Interviewer: The target is the endoribonuclease YbeY from Actinomycetota: MSLIDLELIDAPEELRASALAALDAAGVAEGHLAVALVESVRIRQLNREHRSRDEPTDVLSFPIDEEPGAGPRELGDVVICPEHTEDLTEATVHGVLHLCGMDHETDSGEMLALQGRVLASLVGEHRSDR

The starting design is a 92-residue minibinder: MDFAYRFFRRAFRLMARIARDADSRDSRELRALIRAAFVELFEEQLRELREERARRGDGAAFDADDEREFRRFFRYFYRDAIYSFAKVRVYV

Co-folded model of the target and the binder:
């Protein structure tokens, strides 16, 4: 049984598989996280408050425990605005990989490569389940 | 005394201590300090609760529902401390 405690807030249940696939690919077997869908006004407010950008965006990730350690791991929150997001599955996987401590702006391509593999596996899995 | 009340009291005292030091530390330092303090609190109180349950003499163990509730309390207070005092780095 998974020790992942995933909270979906105003988000379709279909995103659960996307988030869990990203966690599994990153080797994260325990922790709590939330994936929330929000409106444009709310994500703009968050973007202004946390990044000093007074504009909406598609996704924001708020990692808390970026690395494993002792005790219950709190991965943090992924906040997605559907109005500004073309692909909720991609935004979910992308945001969750950030919560796992990955950062595509400072790595050698590992995060985006892993993201691509996760997204490809989700497409194949959906077709298989049909 | 209910373990939830005992956790709340300990967490409240910890939050008050963190607040006294918050202005004098950078955010990364404060995150590490908060994490270490809350993990210590979680592990100490979990151990104490399991020992109390074992001492009742009926073999009633700290069960999965008790642990889930305890983790929920830890999560609420730990997240509140981080978001209130130690600004997280945000990614796009």

How does it sit?

Designer: Every structure and outcome here is a computational estimate, and none has been measured. The binder's second and third helices lie against the target loop from Ile64 to Glu74. Its tail pairs backbone to backbone with target Ser61 and reaches target His98 and Asp103.

Interviewer: The first trial changes binder arginine 71 to tyrosine, phenylalanine 74 to leucine and tyrosine 91 to asparagine. The originals touch target Glu30, Pro72 and Glu66, respectively. Does that help or harm?

Designer: It harms predicted binding. The Glu30 salt bridge and Glu66 hydrogen bond disappear, and Leu74 misses Pro72; any could matter. The start remains the template, our best design so far.

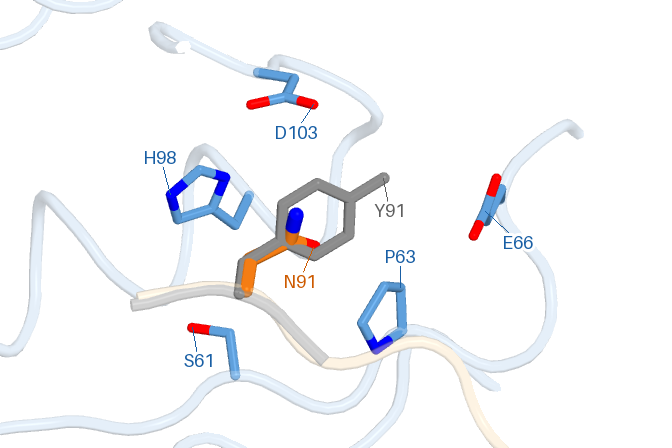
Tyrosine 91 to asparagine, old side chain gray and new orange, with target residues including Glu66 and His98 in blue. Only one of the repeated predictions is pictured each time, with dashes for its possible hydrogen bonds; the text goes by what most predictions agree on, which may be fewer bonds.

Interviewer: Next come arginine 31 to histidine, arginine 35 to aspartate and valine 92 to aspartate, at positions contacting target Ile64, Asp65 and Arg51. Is this an improvement?

Designer: No, a large predicted step backward, with no reliable placement. Aspartate 35 may repel target Asp65, which arginine attracted.

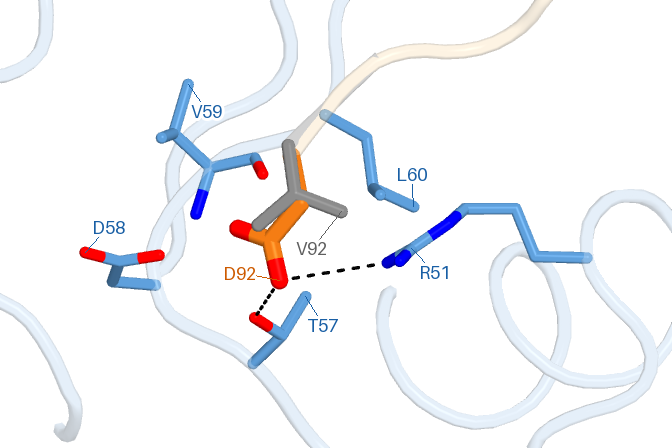
Valine 92 to aspartate, near target Arg51 and Leu60.

Interviewer: Could phenylalanine 42 to tyrosine and tyrosine 91 to lysine boost binding? The former rests on target Pro72, the latter on Pro63, His98 and Asp103.

Designer: Yes, binding is predicted to improve, and both enter the template. Tyr42 keeps its contact, while Lys91 takes over the salt bridge to target Asp103 from binder Arg89. That pairing may help, though neither mutation is isolated.

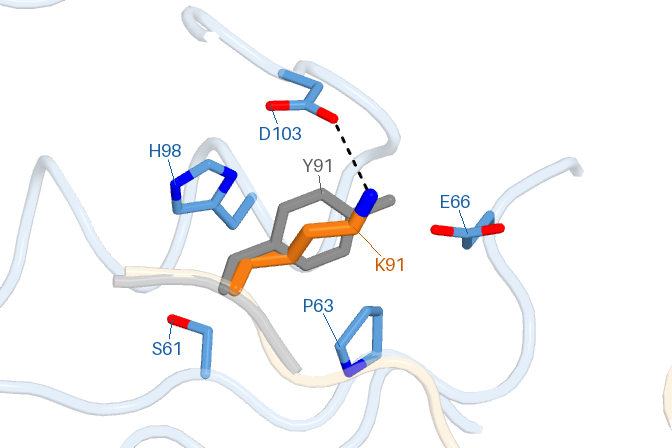
Tyrosine 91 to lysine, near target His98 and Asp103.

Interviewer: Take arginine 68 to phenylalanine and tyrosine 83 to leucine. Arg68 has no steady partner; Tyr83 touches target Phe62, Ile64 and Asp77. Helpful or harmful?

Designer: Harmful, in the prediction. Phe68 reaches target Asp5, but Leu83 loses contact. Leucine probably cannot replace a ring that covers hydrophobic residues while its hydroxyl bonds to Asp77.

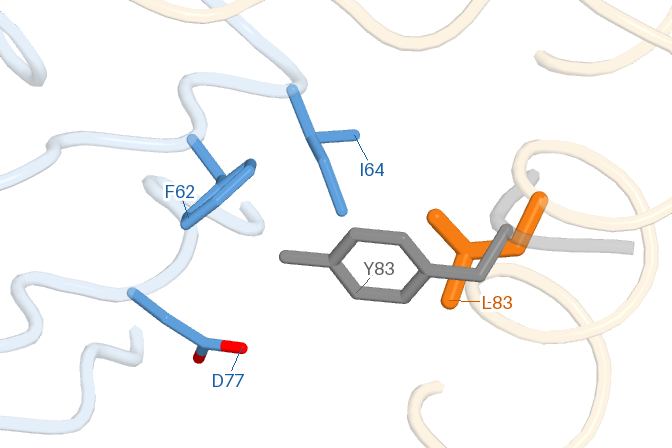
Tyrosine 83 to leucine, with target Phe62, Ile64 and Asp77.

Interviewer: Are arginine 35 to lysine, tyrosine 42 to glutamate and lysine 91 to glutamate an improvement? Their target partners include Asp65, Pro72 and Asp103.

Designer: No, computed binding falls sharply. Lys35 keeps its salt bridge, but Glu42 only grazes target Pro72, and binder Arg71 disengages. Glu91 sits near target Asp103, so repulsion probably contributes.

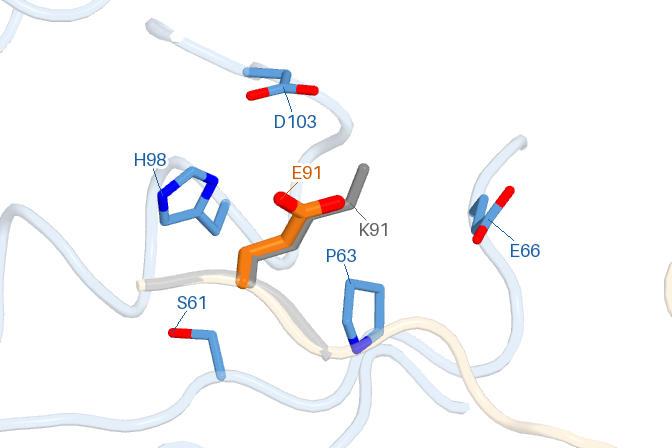
Lysine 91 to glutamate, near target Glu66 and Asp103.

Interviewer: Could arginine 31 to glutamine and lysine 91 to glutamine strengthen binding? Arg31 now just brushes target Pro63 and Ile64; Lys91 pairs with Asp103.

Designer: No, predicted binding stays level. Gln31 hydrogen-bonds to the target's Ile64 backbone and Gln91 to Asp103, while binder Arg89 pairs with target Glu66. Together these may replace the lost salt bridge.

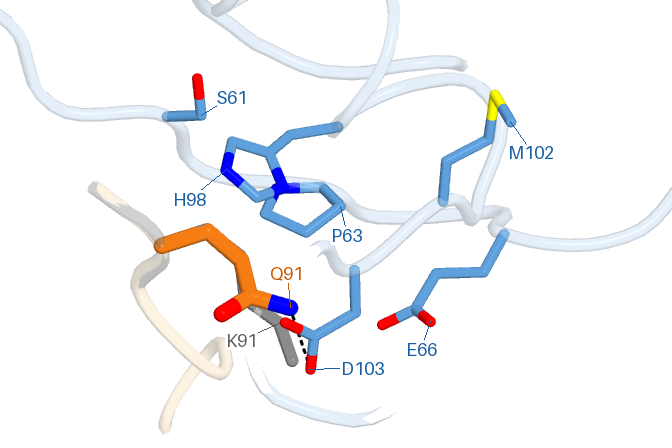
Lysine 91 to glutamine, near target Pro63 and Asp103.

Interviewer: Now aspartate 58 to leucine, arginine 75 to tyrosine and valine 88 to isoleucine. Asp58 lacks a steady contact, Arg75 meets target Asp5 and His32, and Val88 meets Phe62 and Pro63. Help or harm?

Designer: They help modelled binding and are all carried forward. Tyr75 hydrogen-bonds to target Glu30 and lies against His32 and Pro72, while binder Arg72 takes over target Asp5. Ile88 keeps valine's partners and Leu58 finds none. The ring's fit is a plausible but unisolated cause.

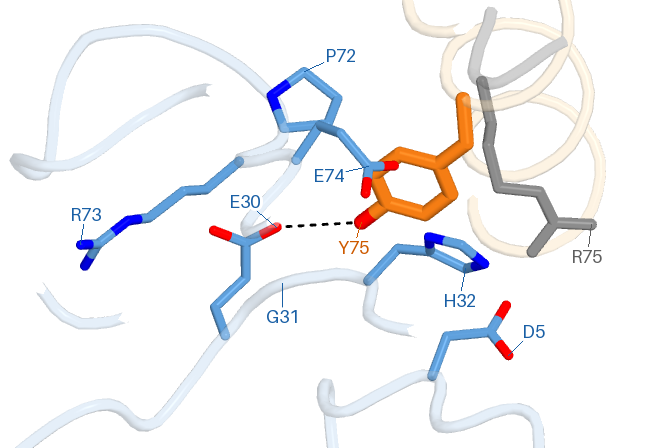
Arginine 75 to tyrosine, with target Glu30, His32 and Pro72.

Interviewer: Do phenylalanine 8 to alanine, arginine 17 to glutamate, alanine 36 to serine and glycine 59 to serine improve on the template? None of the originals steadily touches the target.

Designer: Yes, a predicted improvement, and this becomes the template. The replacements make no steady contacts either, so the interface doesn't explain it.

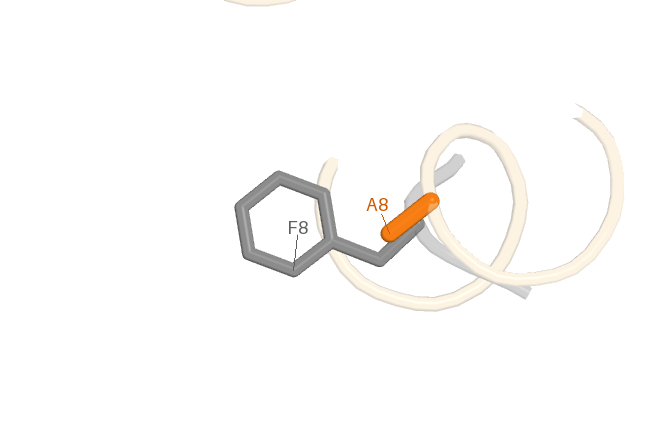
Phenylalanine 8 to alanine, with no target residue close enough to draw.

Interviewer: Could arginine 20 to alanine, serine 27 to asparagine and arginine 79 to lysine boost binding? Only Arg79 engages the target, salt-bridging Glu74 and Asp77.

Designer: No, binding is expected to hold steady. Lys79 keeps the Asp77 bridge, loses the Glu74 one and reaches target Ile64. Keeping the positive charge may suffice.

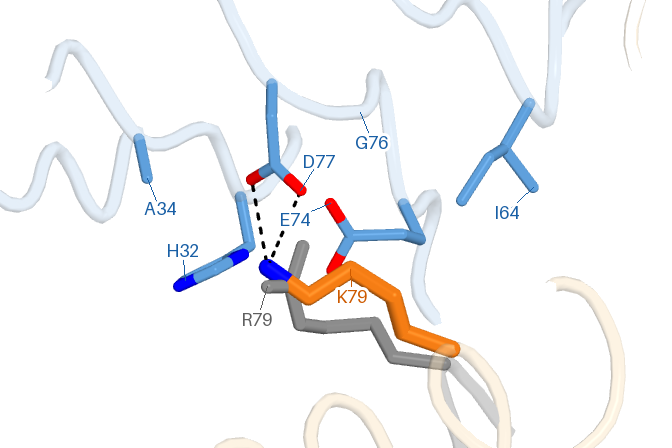
Arginine 79 to lysine, near target Glu74 and Asp77.

Interviewer: Consider arginine 35 to histidine, arginine 79 to lysine and lysine 91 to arginine, whose salt bridges involve target Asp65, Asp77 and Asp103. Do they help or harm?

Designer: Neither, really, by prediction. His35 loses Asp65 but still bonds to the target's Ala70 backbone. Lys79 holds Asp77, and Arg91 bridges target Glu66 as well as Asp103, perhaps compensating.

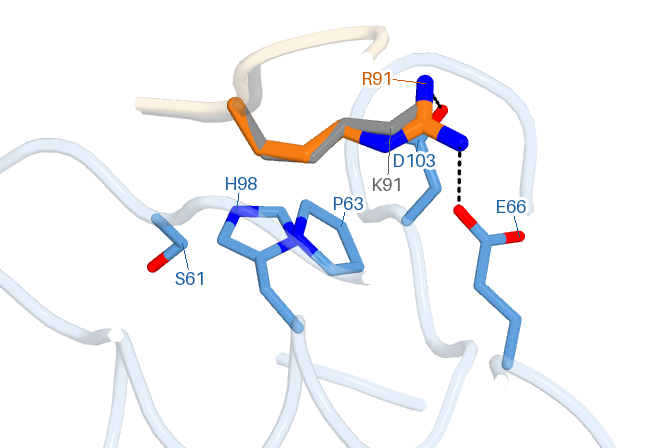
Lysine 91 to arginine, near target Glu66 and Asp103.

Interviewer: Are phenylalanine 74 to tyrosine, tyrosine 75 to tryptophan and valine 92 to leucine an improvement? Both rings touch target Pro72, and the valine touches Arg51.

Designer: No, predicted binding is on par. Trp75 spreads onto target Asp5, Gly31, Arg73 and Glu74, and Leu92 adds Leu60. Lost hydrogen bonds to target Glu30, Ala70 and Pro72 may offset the extra packing.

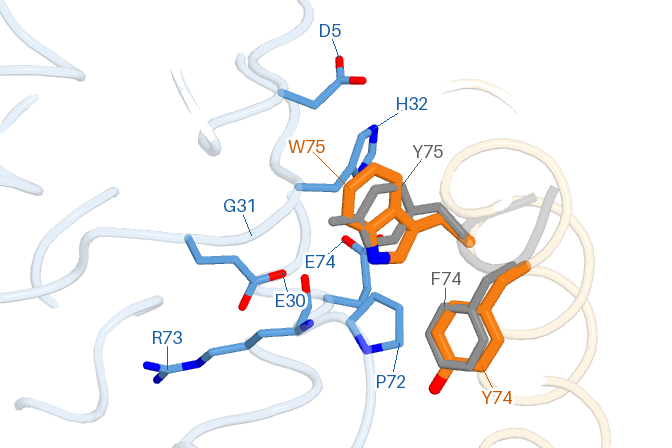
Tyrosine 75 to tryptophan and phenylalanine 74 to tyrosine, near target His32 and Pro72.

Interviewer: Could arginine 71 to alanine, tyrosine 75 to aspartate, arginine 79 to lysine and valine 90 to threonine raise affinity? Arg71 and Tyr75 hold target Glu30, Arg79 holds Asp77, and Val90 nestles among His50, Arg51, Leu60 and Phe62.

Designer: No, predicted affinity drops steeply. Target Glu30 loses those partners, Thr90 loses target His50, and Asp75 sits near target Glu74. Since Lys79 is tolerated elsewhere, lost contacts and repulsion from the others seem likelier causes.

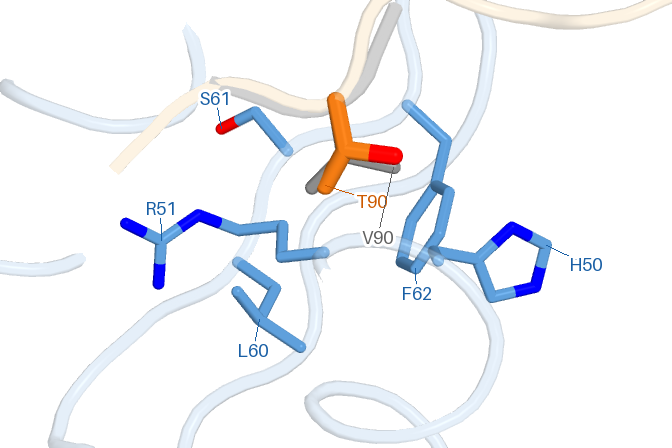
Valine 90 to threonine, with target His50, Leu60 and Phe62.

Interviewer: Do serine 27 to asparagine, off the interface, and arginine 79 to lysine, facing target Glu74 and Asp77, help or harm by themselves?

Designer: Neither, as modelled. Lys79 again bridges Asp77 and touches target Ile64, suggesting that either positive side chain serves.

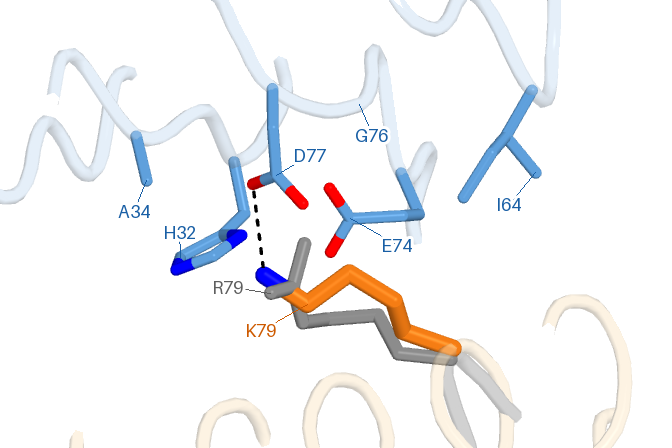
Arginine 79 to lysine, with target Ile64 and Asp77.

Interviewer: Next are arginine 71 to glutamate, phenylalanine 74 to leucine and arginine 89 to glutamate. Arg71 bridges target Glu30, Phe74 covers Pro72, and Arg89 skims Ser61 and Pro63. An improvement?

Designer: No, a large predicted setback. Glu71 and Leu74 lose contact, Glu89 stays marginal, and binder Tyr75 loses its hydrogen bond. Target Glu30 probably disfavors another acid, and Pro72 may miss the aromatic ring.

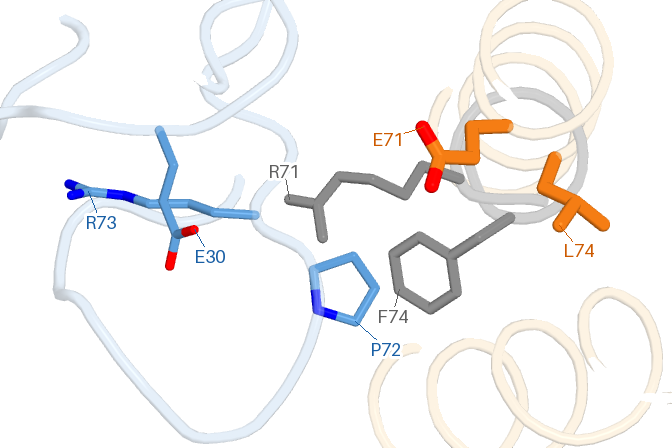
Arginine 71 to glutamate and phenylalanine 74 to leucine, with target Glu30 and Pro72.

Interviewer: Could arginine 31 to tyrosine, glutamate 43 to phenylalanine, arginine 79 to phenylalanine and lysine 91 to arginine boost binding? In order, the originals bond to target Ile64, graze Ala70, bridge Asp77 and bridge Asp103.

Designer: No, predicted binding is much poorer, and the placement too uncertain to read contacts. Arg91 is tolerated elsewhere, so I suspect the added rings or the charge lost at binder position 79.

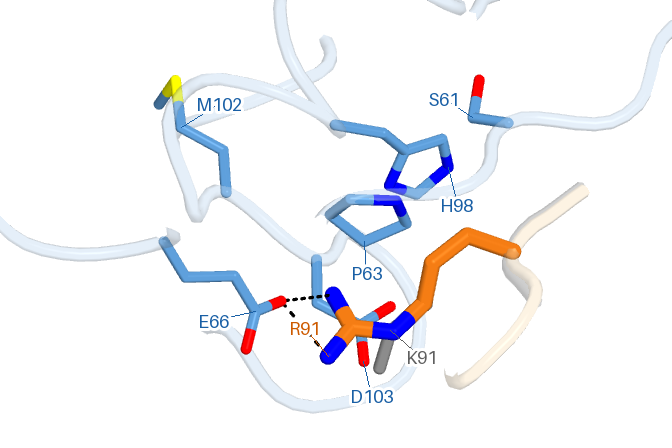
Lysine 91 to arginine, with target His98 and Asp103.

Interviewer: Take arginine 31 to aspartate, arginine 35 to lysine, tyrosine 83 to glycine and lysine 91 to phenylalanine. Their target partners include Ile64, Asp65, Phe62 and Asp103. Help or harm?

Designer: They harm computed binding. Asp31 and Gly83 lose contact, Lys35 keeps its salt bridge, and Phe91 packs without one. Removing Tyr83 again plausibly contributes.

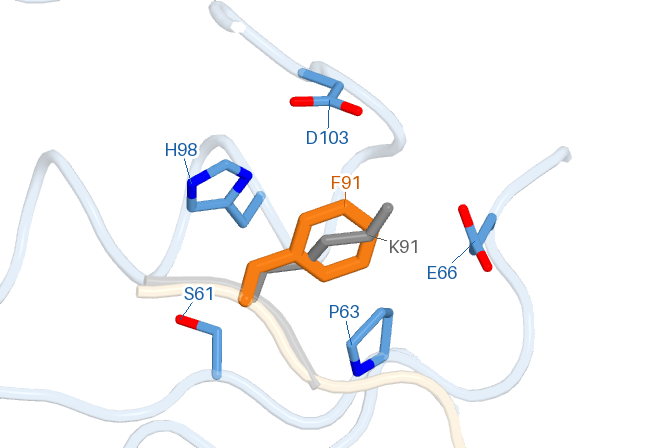
Lysine 91 to phenylalanine, near target Pro63 and Asp103.

Interviewer: Are arginine 31 to glycine, arginine 35 to phenylalanine, valine 39 to proline and arginine 79 to histidine an improvement? The originals contact target Ile64, Asp65, Gly71 and Asp77.

Designer: No, the prediction is far worse, with no dependable binding arrangement. Glycine and proline may destabilize the second helix, while charges facing target acids also disappear.

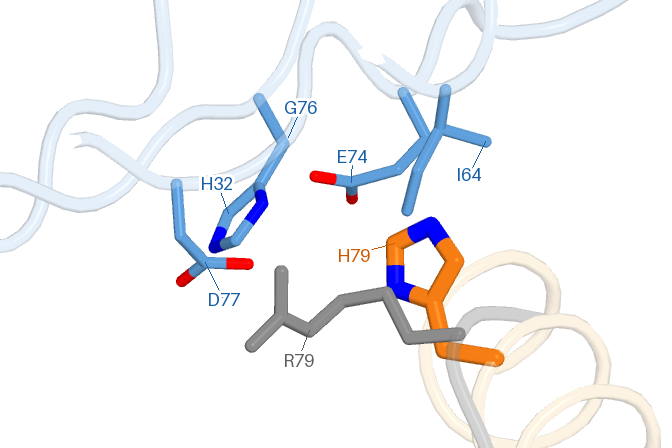
Arginine 79 to histidine, laid onto the template's pose, with target Glu74 and Asp77.

Interviewer: Which design comes out best?

Designer: The template from the eighth trial, predicted to bind far better than the start, with a confidently modelled interface. It carries Ala8, Glu17, Ser36, Tyr42, Leu58, Ser59, Tyr75, Ile88 and Lys91: MDFAYRFARRAFRLMAEIARDADSRDSRELRALIRSAFVELYEEQLRELREERARRGLSAAFDADDEREFRRFFYYFYRDAIYSFAKIRVKV

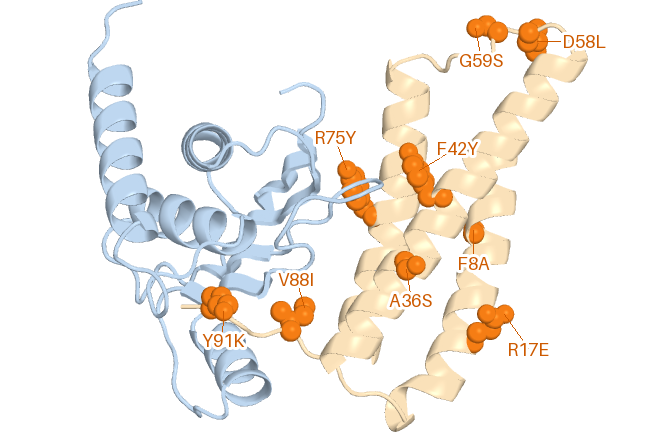
The final complex, target pale blue and binder pale orange, with changed side chains as orange spheres.

Interviewer: What does this target want from a binder?

Designer: Mutations come in groups, so individual roles are inferred. The predictions favor positive binder residues facing target acids: 35 at Asp65, 71 at Glu30, 72 at Asp5 and 79 at Asp77, though histidine can be tolerated at 35. Binder position 91 suits lysine, arginine or glutamine, each able to bond to target Asp103.

They also favor binder rings at 42, 74 and 75 around target Pro72, tyrosines at 78 and 83 over target Ile64, and hydrophobic residues at 88 and 90 against target Phe62, with the tail's backbone paired to target Ser61. They disfavor acids at binder positions 35, 71, 75 and 91, removing the rings at 74 or 83, and helix breakers in the second helix.